The target is an HTH cro/C1-type domain-containing protein from the Patescibacteria group: MKIKNITKKTLPPTVSVDEITSDFNDEDWKAVENERKYYNLVVSLRDLRHKIGLTQKELAEKANLPRATIIKVESGKRNATLETLMHMAQAMGKDLMVGLR

The starting binder is an antibody Fv: VH: DVQLQESGPSLVKPSQTLSLTCSVTGDSITNDEWSWIRKFPGNRLEYMGYVVDERNIFYNPSLKSRISITRDTSKNQYYLDLNSVTTEDTATYYCANGPLVYWGQGTLVTVSA VL: DIVLTQSPATLSVTPGNSVSLSCRASQSVSNFLHWYQQKSHESPRLLIKAASTLQSGIPSRFSGSGSGTDFTLSINSVETEDFGMYFCQQALQTPSTFGGGTKLEIK

Computed backbone of the complex, before any changes:
């Protein structure tokens, strides 16, 4: 596995995607797409938390999770387990829907 | 308990940069997101923006070319810089967390020649 | 931007009476609407989040209702410490916006 964790947090804003990806093979592209999909999910969870007016501390309490876990998940520094993401969503009145094809 | 305190000049001249500091005590600033709000004369409130970290910053589009919000985790502070101010930027400036649950006491900044 | 219109601009009430304050949005904000109180020389204080959820530490005489475009803050049996400004805020659409406020004053 040659893919590094490429997120908005690890790349300066001035670096073009083409410069970063010029030597990527098919496995590299799959890893980039998966990180993008995961990031969009955690941004959606953070956006929902803001919209309903919860602090990260309040969300942690409602989800029965450590506050540090919420902080690391929302910042994109940690790939959370599916169970963690489900608990965060449920604490905010949503169900996380996952499907395979 | 989390406490926020604004500091900076109370008087700024037109065309200069307004620079404010919010000092946070009772928690690390890495444990929340942090915002700036201002209240104009006449009781109009404006959400200026917030910072989560160096890569996750939101600015109100009305201010986007003039505003910068940054933080210094070693000092447990975050900052507002508003460039090219005019008298229309005269307001009471508040720091707060992102969802606006914790607020500072506010600081009046007057923009005048 | 979503415009929030608060009415009335000023509401005079005798302590002990109940009041309702209105906030109307220019388009639906679902239930992503919050209410704040601001007394003279103080910072705003969150009262109600998500249209109807009472913030911790806020007296139960405060309540919120509504969804979509029409929202109401109710204060049952107004107390002297309740006089001041009240603002609504929508958090659905960026940029988040505030209403113009209702001043609650003693009659």
């Amino acid at each position: 596995m040659k893919i590094k964790n490429i997120t908005k947090k690890t790349l300066p804003p001035t670096v073009s995607v083409d410069e970063i990806t010029s030597d990527f093979n098919d496995e590299d592209w799959k890893a980039v797409e998966n990180e993008r999909k995961y990031y969009n999910l955690v941004v959606s969870l953070r956006d929902l938390r803001h919209k309903i007016g919860l602090t990260q501390k309040e969300l942690a309490e409602k989800a029965n999770l450590p506050r540090a876990t919420i902080i690391k998940v929302e910042s994109g520094k940690r790939n959370a387990t599916l169970e963690t993401l489900m608990h965060m969503a449920q604490a905010m009145g949503k169900d996380l829907m996952v499907g395979l094809r | 308990d989390v406490q926020l305190q604004e500091s900076g000049p109370s008087l700024v001249k037109p065309s200069q940069t307004l620079s404010l500091t919010c000092s946070v005590t009772g928690d690390s600033i890495t444990n929340d997101e942090w915002s700036w709000i201002r209240k104009f004369p006449g009781n109009r409130l404006e959400y200026m923006g917030y910072v989560v970290d160096e890569r996750n910053i939101f600015y109100n589009p009305s201010l986007k070319s003039r505003i910068s919000i940054t933080r210094d985790t070693s000092k447990n502070q975050y900052y507002l810089d508003l460039n090219s101010v005019t008298t229309e930027d005269t307001a009471t400036y508040y720091c707060a967390n992102g969802p606006l649950v914790y607020w500072g006491q506010g600081t009046l900044v007057t923009v005048s020649a | 931007d979503i415009v929030l219109t608060q009415s009335p601009a000023t509401l005079s009430v005798t302590p002990g009476n109940s009041v309702s304050l209105s906030c109307r949005a220019s388009q639906s904000v679902s239930n992503f609407l919050h209410w704040y109180q601001q007394k003279s020389h103080e910072s705003p204080r969150l009262l109600i989040k998500a249209a109807s959820t009472l913030q911790s530490g806020i007296p139960s005489r405060f309540s919120g209702s509504g969804s979509g475009t029409d929202f109401t803050l109710s204060i049952n049996s107004v107390e002297t410490e309740d006089f001041g400004m009240y603002f609504c805020q929508q958090a659905l659409q960026t940029p988040s916006t505030f209403g113009g406020g209702t001043k609650l004053e003693i009659k």

The site is mostly helical and centres on target residues R46 to E58. It offers positive charges at R46, R49 and K51, a hydrophobic patch at L48 and I52, and a short loop from G53 to T55. Target Y39, R67, I71 and E74 extend the surface.

Binder residues are labelled heavy or light and are numbered sequentially along each chain, without an antibody numbering scheme. Each variant is made from and compared with the working design, the best one so far. All structures and changes in binding described here come from computation, not experiment.

## Heavy N56D + light L92N

Heavy N56D + light L92N makes a far better predicted binder than the starting design. In CDR-H2, heavy N56 hydrogen bonds to target Y39 and R46, whereas the similarly sized aspartate forms a salt bridge with R46. In CDR-L3, light L92 only grazes target K51, and the asparagine gains a backbone hydrogen bond to it.

CDR-H1 also rearranges. Heavy D32 takes over the salt bridge to target R49 from heavy E33, which no longer sits near the like charge of target E74, and heavy N31 and D32 both engage target Q56. Any of these changes may contribute, so neither swap gets sole credit. Both enter the working design.

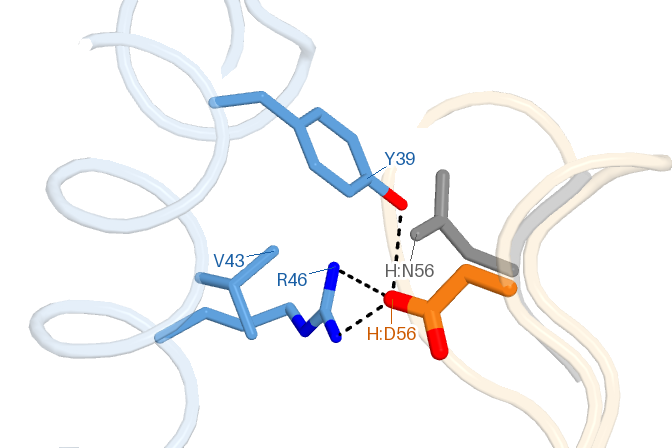
Heavy N56D beside target Y39, V43 and R46, with the old binder laid onto the new pose, the old side chain gray, the new one orange and target residues blue. Throughout, dashed lines are the polar contacts of just the one model drawn; only those that persist from model to model count as bonds in the text.

## Heavy D56H + light F32Y

With heavy D56H + light F32Y, the Fv is a poorer predicted binder. Histidine lacks the negative charge that pairs with target R46 and only brushes that area, while target R49 switches back from heavy D32 to heavy E33. In CDR-L1, light Y32 keeps the phenylalanine's packing against target K51 and I52 but loses L48. The missing bridge to target R46 is a likely cause, though the swaps are not tested separately. Neither is kept.

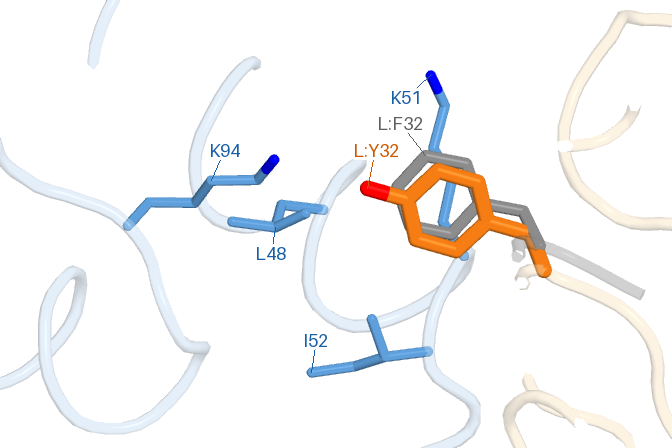
Light F32Y with target L48, K51, I52 and K94.

## Heavy D32V + heavy D56F

The variant heavy D32V + heavy D56F is a poorer predicted binder. Heavy D32 pairs with target R49, hydrogen bonds to H50 and rests against Q56, while valine retains only a faint touch on Q56. Heavy F56 lies against target V43 and R46 but cannot form a salt bridge. Nonpolar contact seems a poor exchange for charge pairing with these arginines, and both aspartates stay.

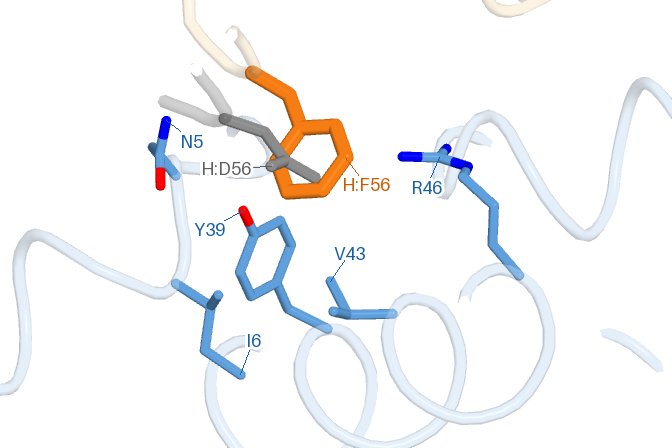
Heavy D56F among target N5, I6, Y39, V43 and R46.

## Heavy D32L + light A91T

Heavy D32L + light A91T gives a far poorer predicted binder and is discarded. The complex cannot be modelled reliably, so the new contacts are unknown. Leucine cannot supply the polar bonds of heavy D32 to target R49 and H50, and a branched threonine may crowd the spot where light A91 meets target K51. Either or both could be responsible.

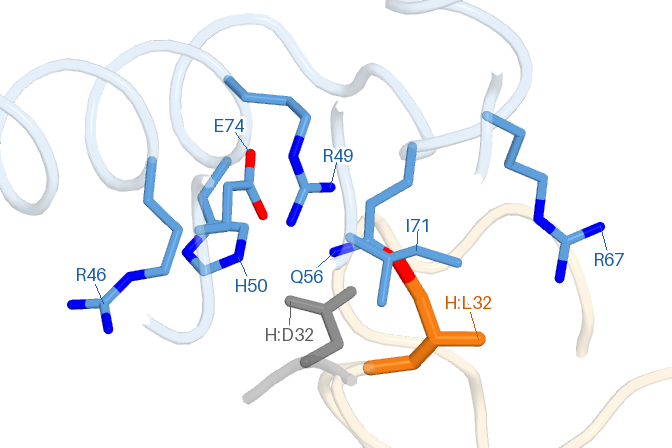
Heavy D32L with target residues including R49, H50, Q56 and E74.

## Heavy N31Q

The single swap heavy N31Q yields a poorer predicted binder. Glutamine, one methylene longer, still lies against target I71 and now hydrogen bonds to R67, but the backbone hydrogen bond to target Q56 goes. So do the neighbouring salt bridges from heavy D32 to target R49 and from heavy E33 to target R46. The longer reach appears to unsettle CDR-H1, and heavy N31 is retained.

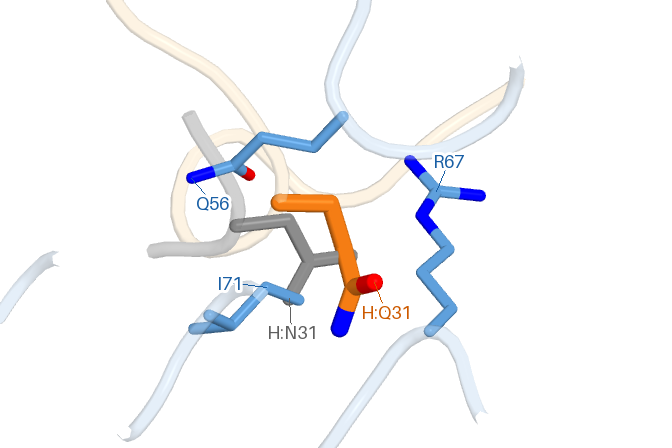
Heavy N31Q near target Q56, R67 and I71, with the old binder laid onto the new pose.

## Heavy D56S + heavy Y102H

Combining heavy D56S + heavy Y102H produces a poorer predicted binder. The short, neutral serine merely skims target Y39 and R46, with no salt bridge. In CDR-H3, heavy Y102 rests on target T55, but histidine finds no lasting contact. Heavy D32 also loses target R49 and Q56. The cost cannot be divided among these losses, and the working design stands.

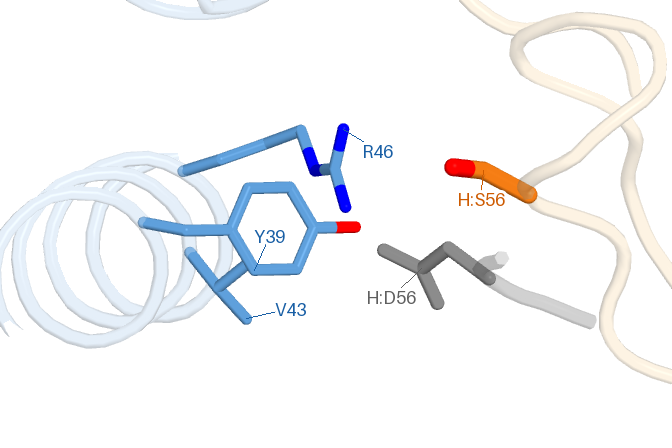
Heavy D56S with target Y39, V43 and R46.

## Heavy R55A

Heavy R55A is a poorer predicted binder and is not kept. The long CDR-H2 arginine lies against target Y39, whereas alanine makes only glancing contacts with target N5, K8, K9 and T10. This lone swap suggests that the arginine's reach is useful, even beside a positively charged site.

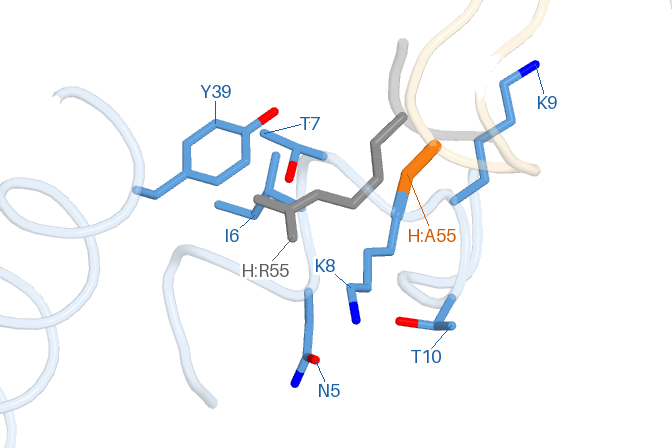
Heavy R55A with target Y39 and the stretch from N5 to T10.

## Light F32Y + light T94L

Light F32Y + light T94L makes a better predicted binder. Light Y32 covers target L48, K51 and I52 just as phenylalanine does, so an aromatic ring remains on the hydrophobic patch. In CDR-L3, light T94 has no stable contact, and leucine only grazes target M1. These contacts do not explain the gain. The tyrosine is at least compatible with an improvement, which points further toward heavy D56H as the trouble in its earlier pairing. Both light swaps are carried forward.

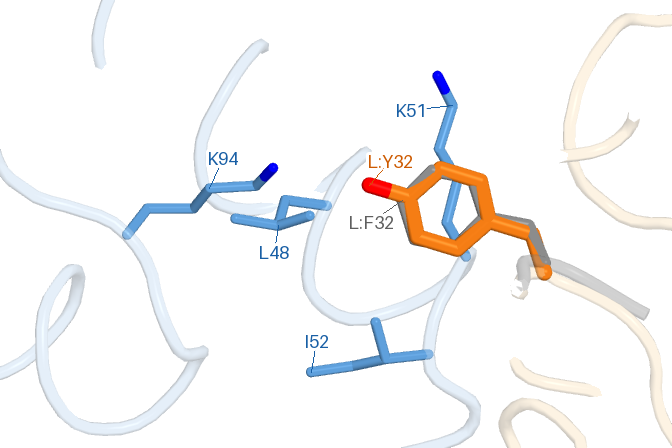
Light F32Y alongside target L48, K51, I52 and K94.

## Heavy N97S + heavy Y102F

After heavy N97S + heavy Y102F, predicted binding is about the same. Serine gives up the marginal contact of heavy N97 with target T55. Heavy F102 sits on that threonine as tyrosine does, suggesting that the ring makes this contact without needing the hydroxyl. Heavy R55, whose contact with target Y39 varies between models, settles against it here with no evident benefit. Neither swap is adopted.

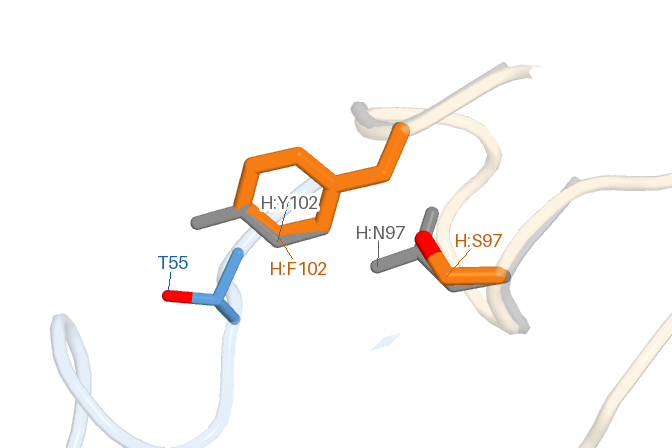
Heavy N97S + heavy Y102F with target T55.

## Light Y32N + light K49R

The pair light Y32N + light K49R is a far poorer predicted binder. No dependable placement on the target emerges, so only the old contacts offer clues. Asparagine removes the ring covering target L48, K51 and I52. Framework residue light K49 lies against target G53 and pairs with E58, and arginine keeps its charge but has a bulkier tip. Losing the ring is the more drastic chemical change, though its share of the damage is unknown. Both swaps are dropped.

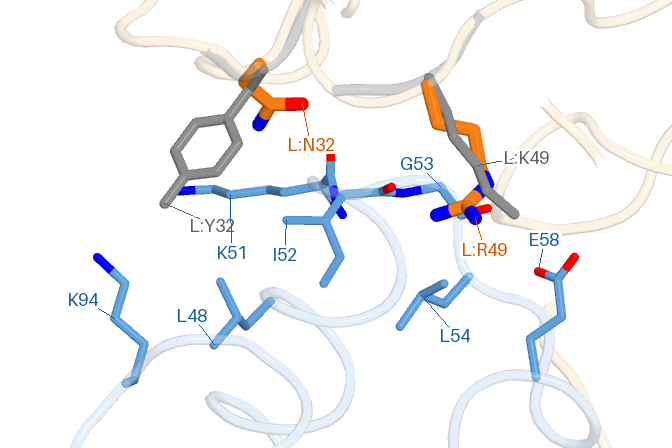
Light Y32N + light K49R, laid onto the earlier design's pose, with target residues including L48, K51, I52, G53 and E58.

## Heavy V52F

On its own, heavy V52F gives a better predicted binder. In the working design this CDR-H2 valine hardly reaches target R46, while phenylalanine packs against it. An aromatic ring suits an arginine's long chain and flat, charged end, which plausibly explains the gain. The binder also shifts on the target and heavy R55 meets target Y39, so some benefit may be indirect. Heavy F52 joins the working design.

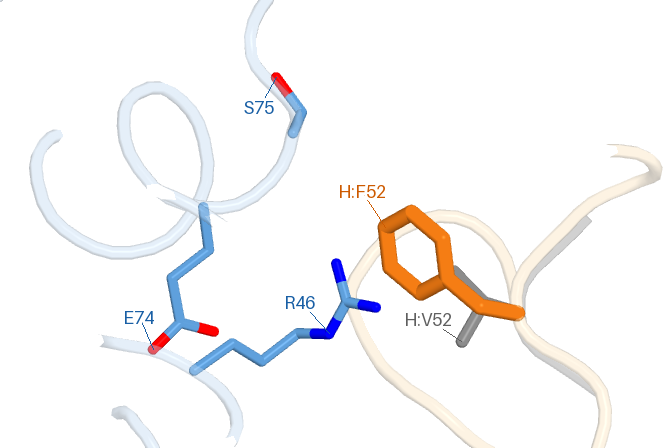
Heavy V52F with target R46, E74 and S75.

## Heavy T30S + light N31V

Heavy T30S + light N31V leaves predicted binding essentially unchanged. These positions, in CDR-H1 and CDR-L1, neighbour interface residues but make no persistent target contact before or after the swaps, which fits the outcome. The working design stays as it is.

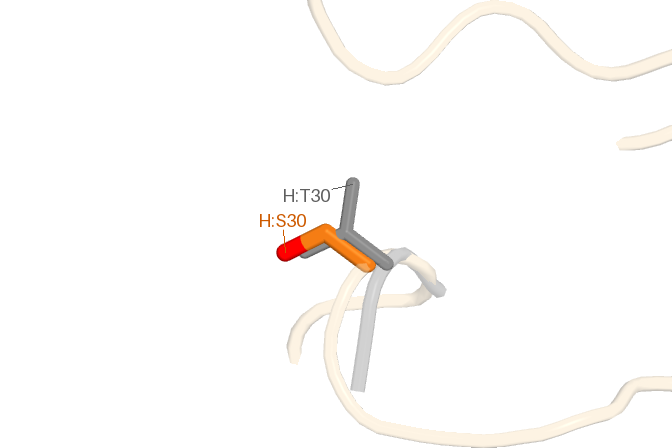
Heavy T30S, with no target residue close enough to draw.

## Light N31V

Tested alone, light N31V is a comparable predicted binder and is not adopted. Neither asparagine nor valine holds a contact with the target. The result also argues against two opposing effects cancelling in the previous variant.

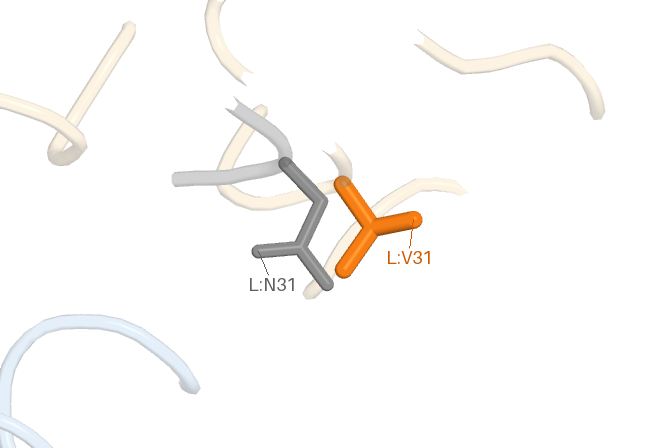
Light N31V, with no target residue within drawing range.

## Heavy E54D

Heavy E54D makes little difference to predicted binding. The swap shortens a CDR-H2 side chain while keeping its charge, and neither form engages the target steadily. With no partner to reach, length seems unimportant, and heavy E54 remains.

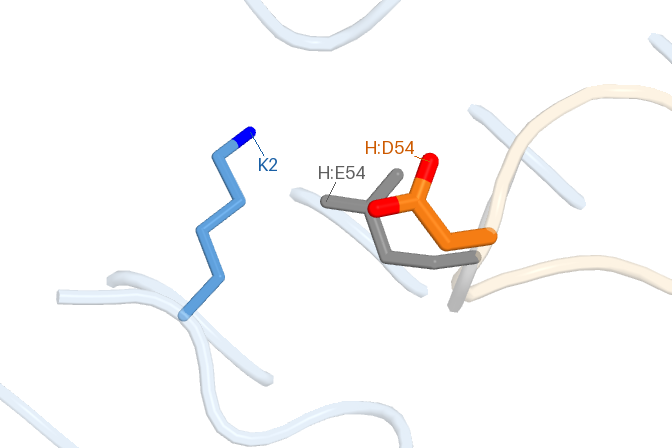
Heavy E54D with target K2.

## Heavy F52S + heavy D56E

Heavy F52S + heavy D56E results in a poorer predicted binder and is set aside. Serine loses nearly all of the ring's contact with target R46. Heavy E56 keeps the salt bridge to that arginine and adds one to target K4, plus a hydrogen bond to target Y39. The binder shifts, and light L94 comes against target K2. The added contacts apparently fail to make up for the ring, in keeping with the heavy V52F result, though the longer glutamate may have its own cost.

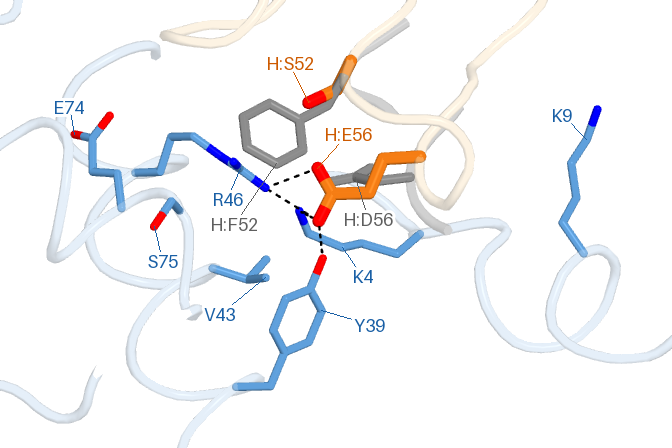
Heavy F52S + heavy D56E with target residues including K4, Y39, V43 and R46.

## The final design and what the target wants

The best design carries heavy V52F + heavy N56D + light F32Y + light L92N + light T94L. It is a far better predicted binder than the start, and its interface is modelled with confidence.

Its sequence is: VH: DVQLQESGPSLVKPSQTLSLTCSVTGDSITNDEWSWIRKFPGNRLEYMGYVFDERDIFYNPSLKSRISITRDTSKNQYYLDLNSVTTEDTATYYCANGPLVYWGQGTLVTVSA VL: DIVLTQSPATLSVTPGNSVSLSCRASQSVSNYLHWYQQKSHESPRLLIKAASTLQSGIPSRFSGSGSGTDFTLSINSVETEDFGMYFCQQANQLPSTFGGGTKLEIK

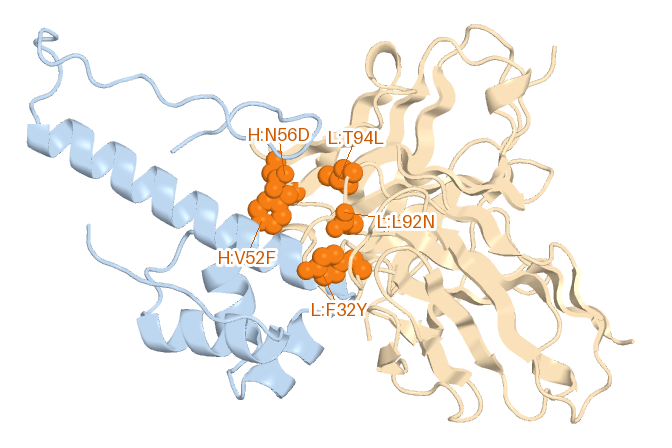
The whole final complex, with the target pale blue, the binder pale orange and side chains that differ from the start as orange spheres.

The predictions favor acidic heavy-chain residues facing the target's arginines: heavy D56 and E33 at target R46, heavy D32 at target R49, and the unvaried heavy D27 at target R67. Single swaps support an aromatic ring at heavy 52 against target R46, the long heavy R55 near target Y39, and asparagine over glutamine at heavy 31.

Along target L48 to E58, the favored design places an aromatic light 32 on the hydrophobic patch, small light A91 and polar light N92 at target K51, and light K49 opposite target E58. Heavy P99, V101 and a tyrosine or phenylalanine at heavy 102 cover the target's short loop, while light L94 ends up against target K9. These preferences are less certain, since they rest on paired swaps or on contacts alone.

The swaps tried at heavy 30, 54 and 97 and light 31 offer no predicted gain. The predictions argue against neutralizing heavy D32 or D56, trimming heavy R55 to alanine, or replacing the rings at heavy 52 and light 32 with small polar side chains.